Engineer: A phenylalanine on a loop marks this site on our target, a DUF1905 domain-containing protein from Microbacterium.

Target: MADPRLEVYRRDQVYPVRMIIEFDGDVFRWDAREDSAWFFTAVPPELSEEIREIPRPYRGFGSVRVRAQIGGSEWSTSIFPGSSGSYVLPLKKKVRDAESLVEGGPVSVRLEVLDG

Starting nanobody: EVQLVESGGGLVQPGGSLRLSCAASGVTFVIPAKGWFRQAPGKGREFVATHSNFLGDDRTNYADSVKGRFTISRDNAGNSVYLQMNSLRAEDTAVYYCLFLTLSDPDDARVYYYWGQGTQVTVSS

Co-folded model of the target and the binder:
């Protein structure tokens, strides 16, 4: 009953890890190739470090599943390791159009981390 | 359609070396990340090594168990990935899978993962 290993095991089964972060960022463009432009916003480095500290199986290329919300738009996606220690959130066209997101413009983001 | 073909597996003695290759065919899009995973009998699939140039930032990662012994590399065209495995140990015995991350649909911001069929590596006396 008081075995520390049992307590850790029970904690892993009873307490789902939830992390919800909110941040402001800018929309930036990446030309993955000449005719394929992608748009992102970066999760601030300090919040990105907090996300990295959550224990999880290494999935794909270090991606983390999230539920994202910007204005009235809410969708499930992944964030990916970017440069400078920040995760990046891809911004699909439907969300950019609905929330009037433009390159170089501001964005306010709420993320719920689903991997944990 | 992208197909991944692994090669280079086989039987090798402890302390030996193998070089795995994985080639993509039918590539019509960007492949910014490539990697190797392995699955030993009765175990889950585990990370071995990855290379990414996502957002133009070259990054290489290794599992602790293989650091210093395995080296991931790729060709200049980016359609192939390699795993040089040196100083092999019995615990490296597994089916090795390559994994590619592709950027196929920027409007939907969709990222696709393609797995190879696997190549057996057996390290035994």
């Amino acid at each position: 009953m008081a075995d520390p290993r049992l307590e850790v095991y029970r904690r892993d089964q009873v307490y789902p890890v939830r992390m919800i972060i909110e941040f402001d960022g800018d929309v930036f463009r990446w030309d993955a190739r000449e005719d394929s432009a992608w748009f992102f916003t970066a999760v601030p480095p300090e919040l990105s470090e907090e996300i990295r500290e959550i224990p999880r199986p290494y999935r794909g290329f270090g991606s983390v599943r999230v539920r994202a919300q910007i204005g009235g738009s809410e969708w499930s996606t992944s964030i990916f390791p970017g440069s400078s220690g920040s995760y990046v959130l891809p911004l699909k066209k439907k969300v950019r159009d609905a929330e009037s997101l433009v390159e170089g413009g501001p964005v306010s983001v709420r993320l719920e981390v689903l991997d944990g | 359609e992208v197909q991944l073909v692994e090669s280079g597996g086989g039987l090798v003695q402890p302390g030996g070396s193998l070089r795995l290759s994985c080639a993509a065919s039918g590539v019509t899009f960007v492949i910014p990340a490539k990697g190797w995973f392995r699955q030993a009998p009765g175990k889950g699939r585990e990370f071995v090594a990855t290379h990414s140039n996502f957002l133009g930032d070259d990054r290489t990662n290794y599992a602790d168990s293989v650091k210093g012994r395995f080296t991931i590399s790729r060709d200049n065209a980016g359609n192939s990935v390699y795993l040089q495995m040196n100083s092999l140990r019995a615990e490296d015995t597994a089916v090795y899978y390559c994994l590619f991350l592709t950027l196929s649909d920027p409007d939907d911001a969709r990222v696709y993962y393609y797995w190879g069929q696997g190549t057996q590596v057996t390290v035994s006396s």

Analyst: That is target Phe61, and the site also includes its aromatic Trp30, Trp38, Phe40 and Phe80. The complexes are models and the outcomes are predictions, with nothing measured. Numbering is sequential along each chain, not by antibody convention. Each trial is compared with the baseline, the best design so far, and only improvements carry forward.

Engineer: Is F29G+V30L+D105S+R110E bad news for binding?

Analyst: No, predicted binding rises, making this the baseline. In CDR1, Gly29 gains a backbone hydrogen bond to target Arg33, while the longer Leu30 adds target Trp30 and Trp38 to valine's contacts. In CDR3, position 105 stays peripheral and Glu110 has no steady partner. Better aromatic coverage may help, but the pose shifts and no substitution is isolated.

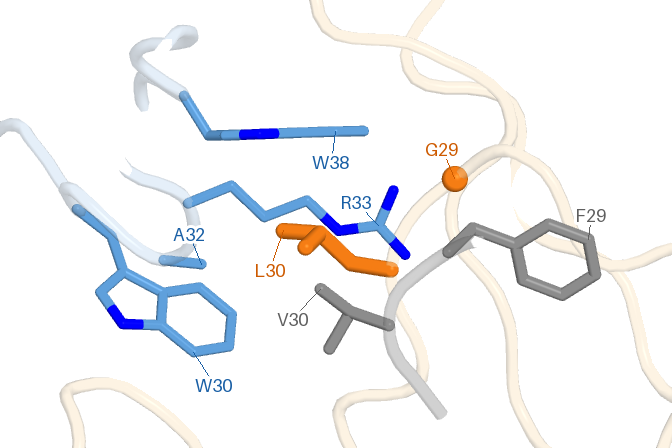
Binder V30L and F29G (old side chains gray, new orange) with target Trp30, Ala32, Arg33 and Trp38 (blue). Here and below, any dashes link polar atoms that lie close in one sampled model; the text counts only contacts that most of the models share.

Engineer: Does L101Y+S104W make the binder stick better?

Analyst: No, predicted binding is far worse. In CDR3, Tyr101 keeps leucine's contacts with target Phe61 and Phe80 and adds Ser63, while Trp104, like serine, only grazes target Trp38. CDR1 and framework contacts are lost, suggesting the added bulk fits poorly.

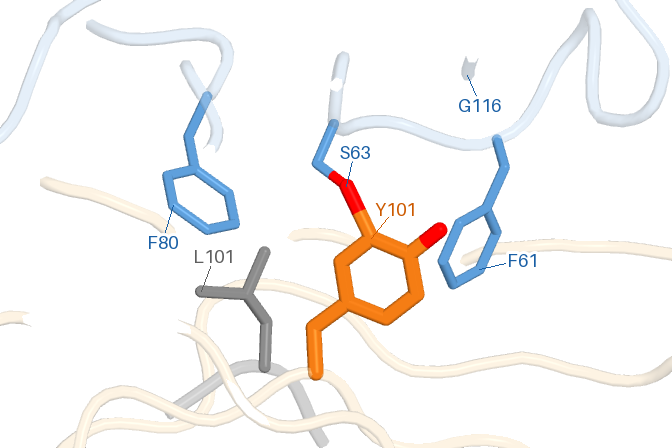
Binder L101Y with target Phe61, Ser63 and Phe80.

Engineer: How would binding shift with K34M+G56N+S105T+V111E?

Analyst: It is predicted to weaken. Glu111 replaces valine's packing against target Ser78 with a hydrogen bond and forms a salt bridge to target Arg65. Asn56 hydrogen-bonds to target Trp30, and the other substitutions remain marginal. However, the pose shifts and binder Pro32 and Phe54 lose aromatic contacts, which may outweigh the polar gains.

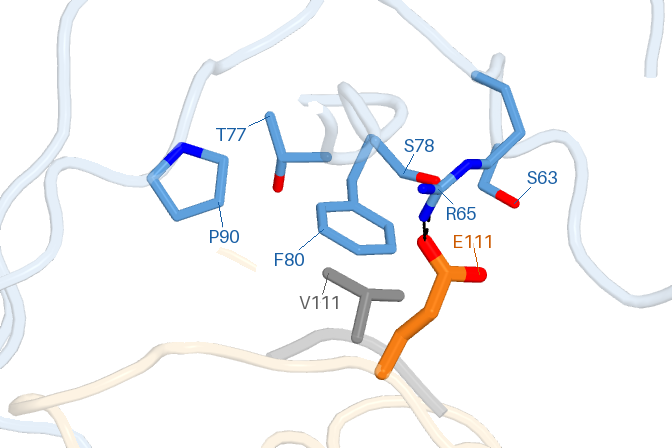
Binder V111E with target Arg65, Ser78 and Phe80.

Engineer: What's the verdict on K34E+L55T+D57N+P106Q?

Analyst: Neutral, with predicted binding about the same. In CDR2, Thr55 adds target Phe40 and Val88, and Asn57 hydrogen-bonds to the target backbone at Pro81 and Gly82. Gln106 loses proline's contact with target Trp38, and binder Pro32 loses its aromatic partners, so gains and losses may cancel.

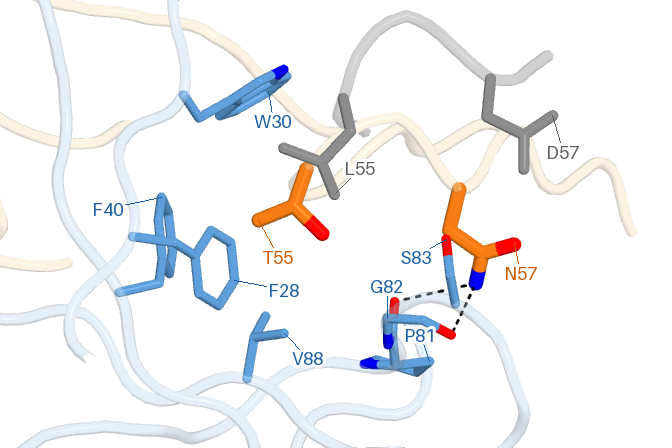
Binder L55T and D57N with target Phe40, Pro81, Gly82 and Val88.

Engineer: Is the A109P variant stronger or weaker than the baseline?

Analyst: Stronger in the predictions, so it becomes the baseline. Alanine contacts only target Lys92, whereas proline also reaches Trp38 and Pro90. Neighboring binder Asp108 gains a salt bridge to that lysine. The ring probably adds nonpolar surface while stiffening CDR3.

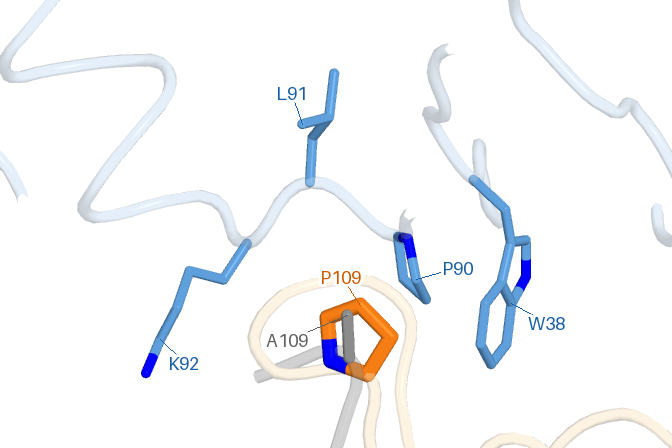
Binder A109P with target Trp38, Pro90 and Lys92.

Engineer: Does L101S hurt binding?

Analyst: Yes, predicted binding suffers. Leucine spans target Phe61 and Phe80, but the shorter serine keeps only Phe61. The pose also shifts, bringing binder Arg59 near the like-charged target Arg52. That rearrangement may matter more than the lost contact itself.

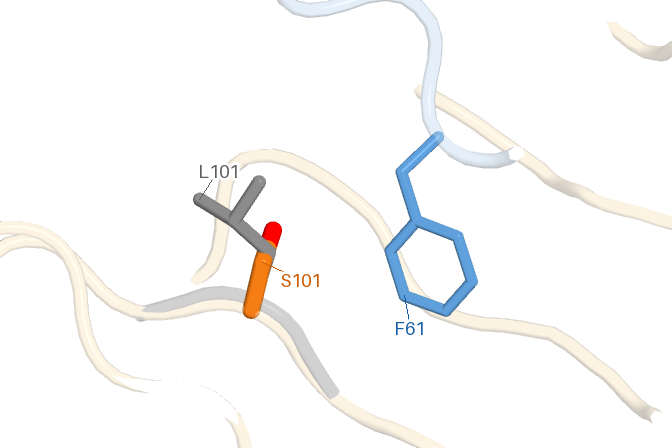
Binder L101S with target Phe61, the old binder laid onto the new pose.

Engineer: Does G29D+Y113S improve binding?

Analyst: No, predicted binding stays roughly level. Asp29 keeps the backbone bond to target Arg33. Ser113 gives up tyrosine's packing around target Phe61 and its hydrogen bonds to Ser63, while binder Trp115 reaches target Gly60, perhaps compensating.

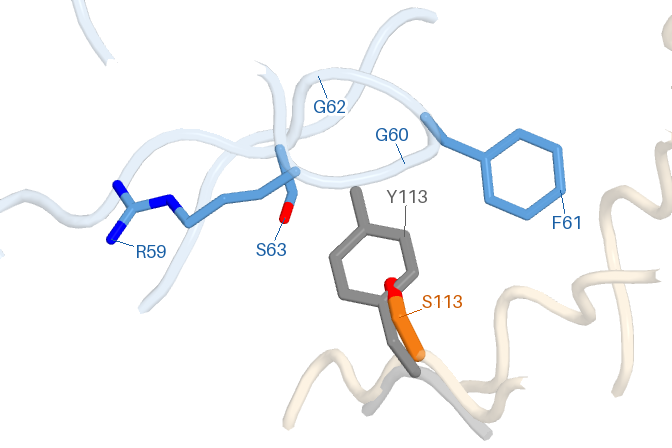
Binder Y113S with target Gly60, Phe61 and Ser63.

Engineer: What would L55E+D107G do to binding?

Analyst: It is expected to weaken. Glu55 retains leucine's contacts with target Phe28 and Trp30, but puts a charge against their rings. Gly107 keeps the backbone bond to target Lys93 while losing the packing there. Either could be costly, and CDR1 also loses contacts with target Ala32 and Arg33.

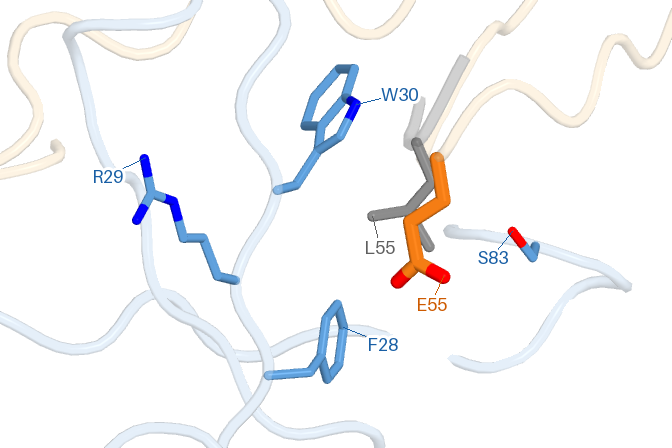
Binder L55E with target Phe28 and Trp30.

Engineer: What's the verdict on V111P?

Analyst: Unfavorable, with weaker predicted binding. This CDR3 residue trades target Ser78 for Phe80, while binder Pro32 loses target Trp30 and Phe80, and binder Phe54 loses target Phe28. Proline's constrained backbone may disturb how the loops sit together.

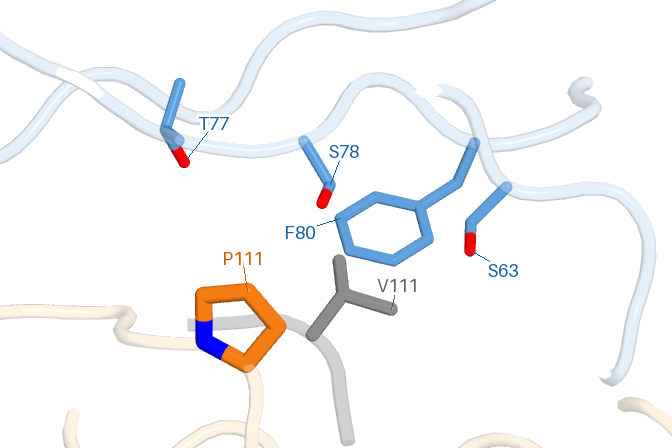
Binder V111P with target Ser78 and Phe80.

Engineer: Does P106F give a stronger binder or a weaker one?

Analyst: A far weaker one, by prediction. Both residues lie against target Ser36 and Trp38, so the contacts don't explain it. CDR3 may accommodate a large aromatic ring poorly here.

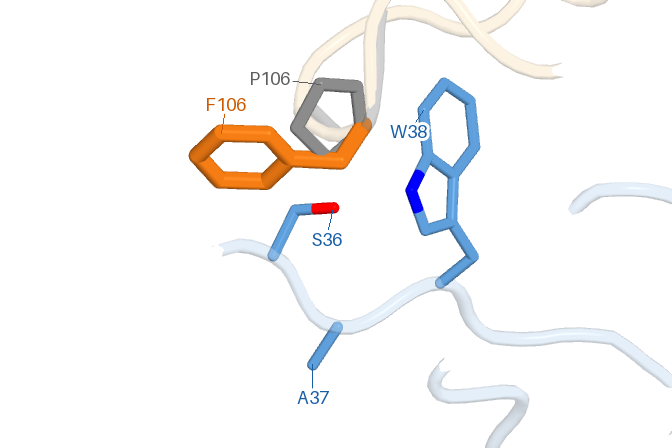
Binder P106F with target Ser36, Ala37 and Trp38.

Engineer: Is G29I+S105A bad news?

Analyst: Yes, predicted binding falls sharply. Ile29 keeps the backbone bond to target Arg33 and adds Trp38, while position 105 stays peripheral. Binder Leu30 loses target Arg33, and binder Tyr113 loses target Gly60. These modest changes don't explain so large a drop.

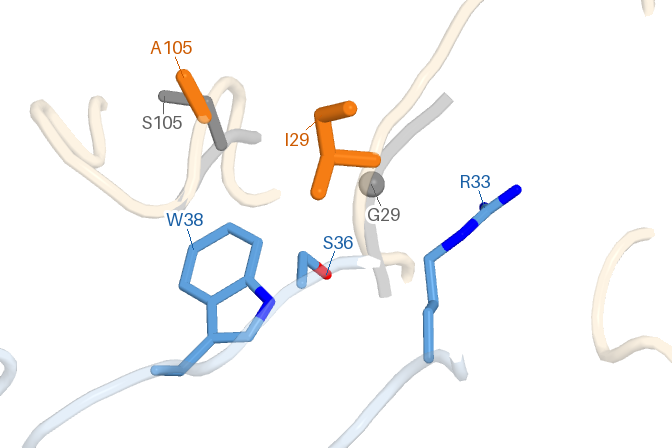
Binder G29I and S105A with target Arg33, Ser36 and Trp38.

Engineer: Does G35D+N53V+D107V+D108Y make it stick better?

Analyst: No, modeled binding is far worse. Tyr108 loses aspartate's salt bridge to target Lys92, and Asp35 brings a charge against target Phe61, which glycine hardly reaches. Val107 preserves the contacts with target Lys93, and position 53 stays marginal. Burying Asp35 may be costly, but its effect isn't isolated.

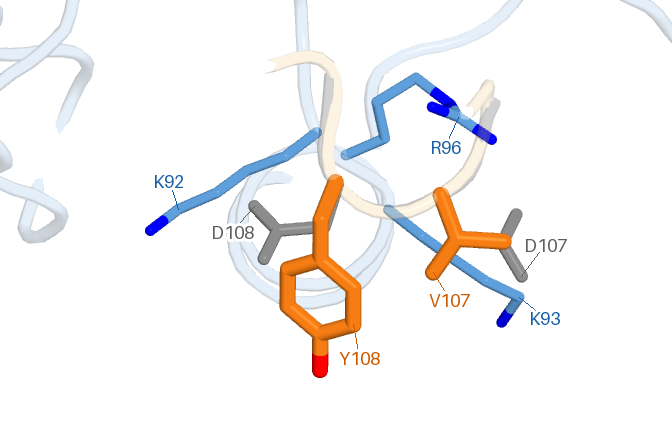
Binder D107V and D108Y with target Lys92, Lys93 and Arg96.

Engineer: How would binding shift with P32L+Y113D?

Analyst: It is predicted to strengthen, and this becomes the baseline. Leu32 meets target Trp30 and Phe80, as proline does. Asp113 sheds tyrosine's packing and hydrogen bonds, binder Trp115 gains target Gly60, and binder Asp108 loses its salt bridge. Leucine may fit the rings better, though the contacts don't establish why the pair helps.

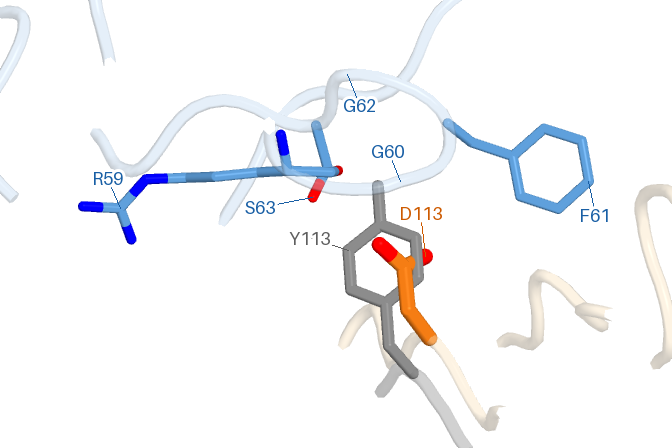
Binder Y113D with target Arg59, Gly60, Phe61 and Ser63.

Engineer: And the verdict on G35S+F54S+L103N+D107L?

Analyst: Very unfavorable for predicted binding. Binder Phe54 nestles among target Phe28, Trp30, Phe40, Phe80, Gly82 and Val88, whereas serine offers only a hydrogen bond to target Pro81's backbone. Asn103 keeps target Trp38 but loses Phe40, Phe80 and Pro90. Ser35 gains target Phe61, and Leu107 retains target Lys93. Lost hydrophobic packing probably dominates.

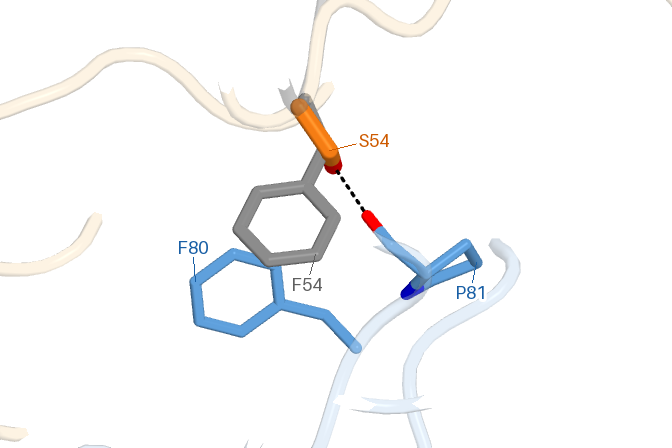
Binder F54S with target Phe80 and Pro81, the old binder laid onto the new pose.

Engineer: Is L101D stronger or weaker than the baseline?

Analyst: Neither; predicted binding is about equal. Aspartate keeps leucine's contact with target Phe61, hydrogen-bonds to its backbone and adds Gly60. That bond may offset lost packing elsewhere, unlike with serine, although the baselines differ. Leu101 stays.

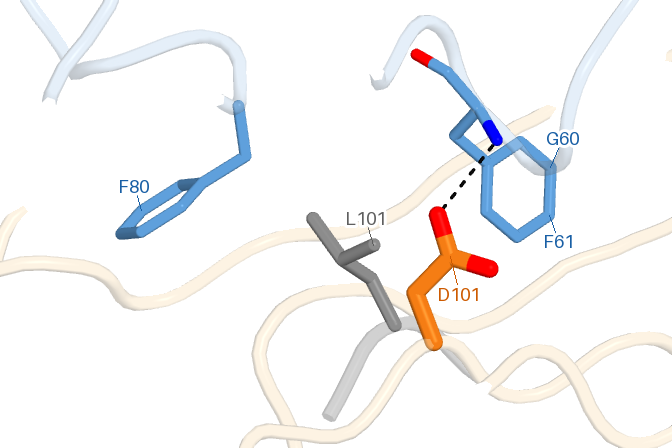
Binder L101D with target Gly60, Phe61 and Phe80.

Engineer: Does L30Y+F54Y+R59K+L101R hurt binding?

Analyst: Yes, predicted binding suffers greatly. Tyr54 keeps target Phe80 but leaves Phe28, Trp30 and Phe40, hydrogen-bonding to target Phe61's backbone instead. Tyr30 loses target Trp38, Lys59 loosens from target Ser83, and Arg101 bonds to target Ser63. Tyr54's hydroxyl may suit the nonpolar cluster poorly, though the other substitutions could contribute.

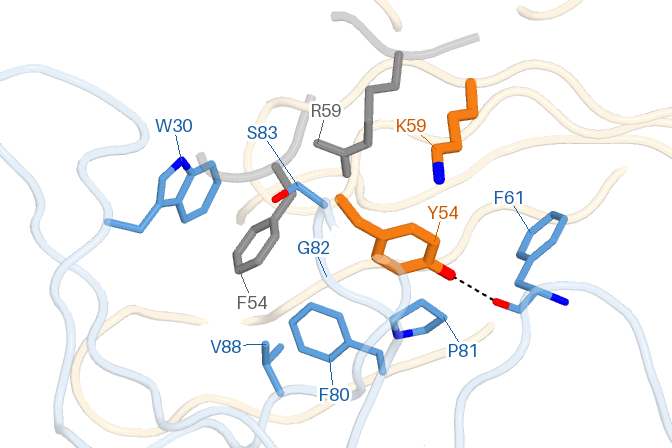
Binder F54Y and R59K with target Trp30, Phe61, Phe80 and Ser83.

Engineer: Does F54L+S105G+P106Y+D107S improve binding?

Analyst: No, it is predicted to be far worse. Leu54 retains only target Phe80 and Gly82. Tyr106 adds target Ala37 and Ser107 holds target Lys93, but CDR1's backbone bonds to target Arg33 disappear. Both the smaller residue at 54 and another aromatic at 106 are plausible causes.

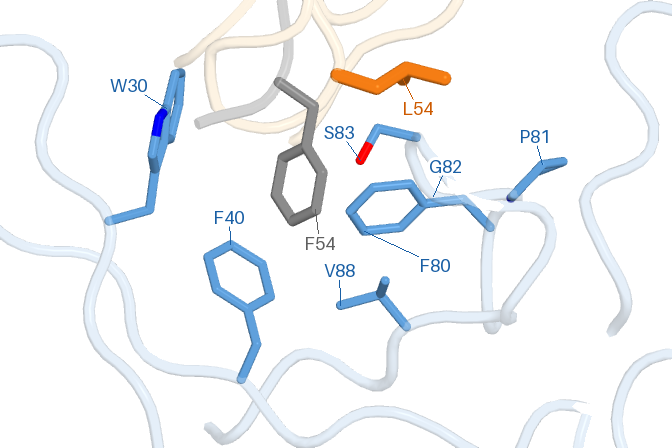
Binder F54L with target Trp30, Phe40, Phe80 and Gly82.

Engineer: Which design is best overall?

Analyst: The one carrying F29G+V30L+P32L+D105S+A109P+R110E+Y113D. It is predicted to bind far better than the start, with a confidently modeled interface.

Final nanobody: EVQLVESGGGLVQPGGSLRLSCAASGVTGLILAKGWFRQAPGKGREFVATHSNFLGDDRTNYADSVKGRFTISRDNAGNSVYLQMNSLRAEDTAVYYCLFLTLSSPDDPEVYDYWGQGTQVTVSS

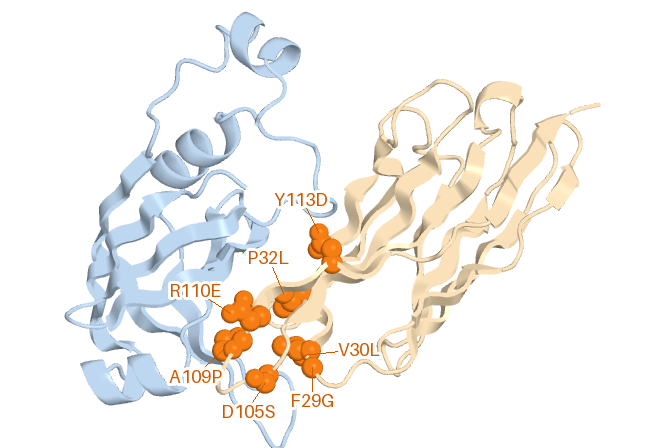
The final complex, target pale blue and binder pale orange, with side chains that differ from the start as orange spheres.

Engineer: What does this target want from a binder?

Analyst: The predictions favor hydrophobic side chains over its aromatic surface: binder Phe54 in the cluster around target Trp30, Phe40 and Phe80, supported by leucines at 30, 32, 55 and 103. In CDR3, they favor compact Pro106, Pro109 and Val111, with Leu99 and Leu101 against target Phe61, though aspartate is tolerated at 101. Binder Thr28 and Gly29 make backbone hydrogen bonds to target Arg33, binder Asp107 does so to target Lys93, and binder Glu110 pairs with target Arg65. Position 113 needs no aromatic ring.

They disfavor phenylalanine at binder position 106, serine at 101 and proline at 111. Every variant replacing Phe54 or enlarging Leu101 also fares far worse, always alongside other substitutions. Overall, the predictions favor preserving the aromatic packing over adding polar bonds at its expense.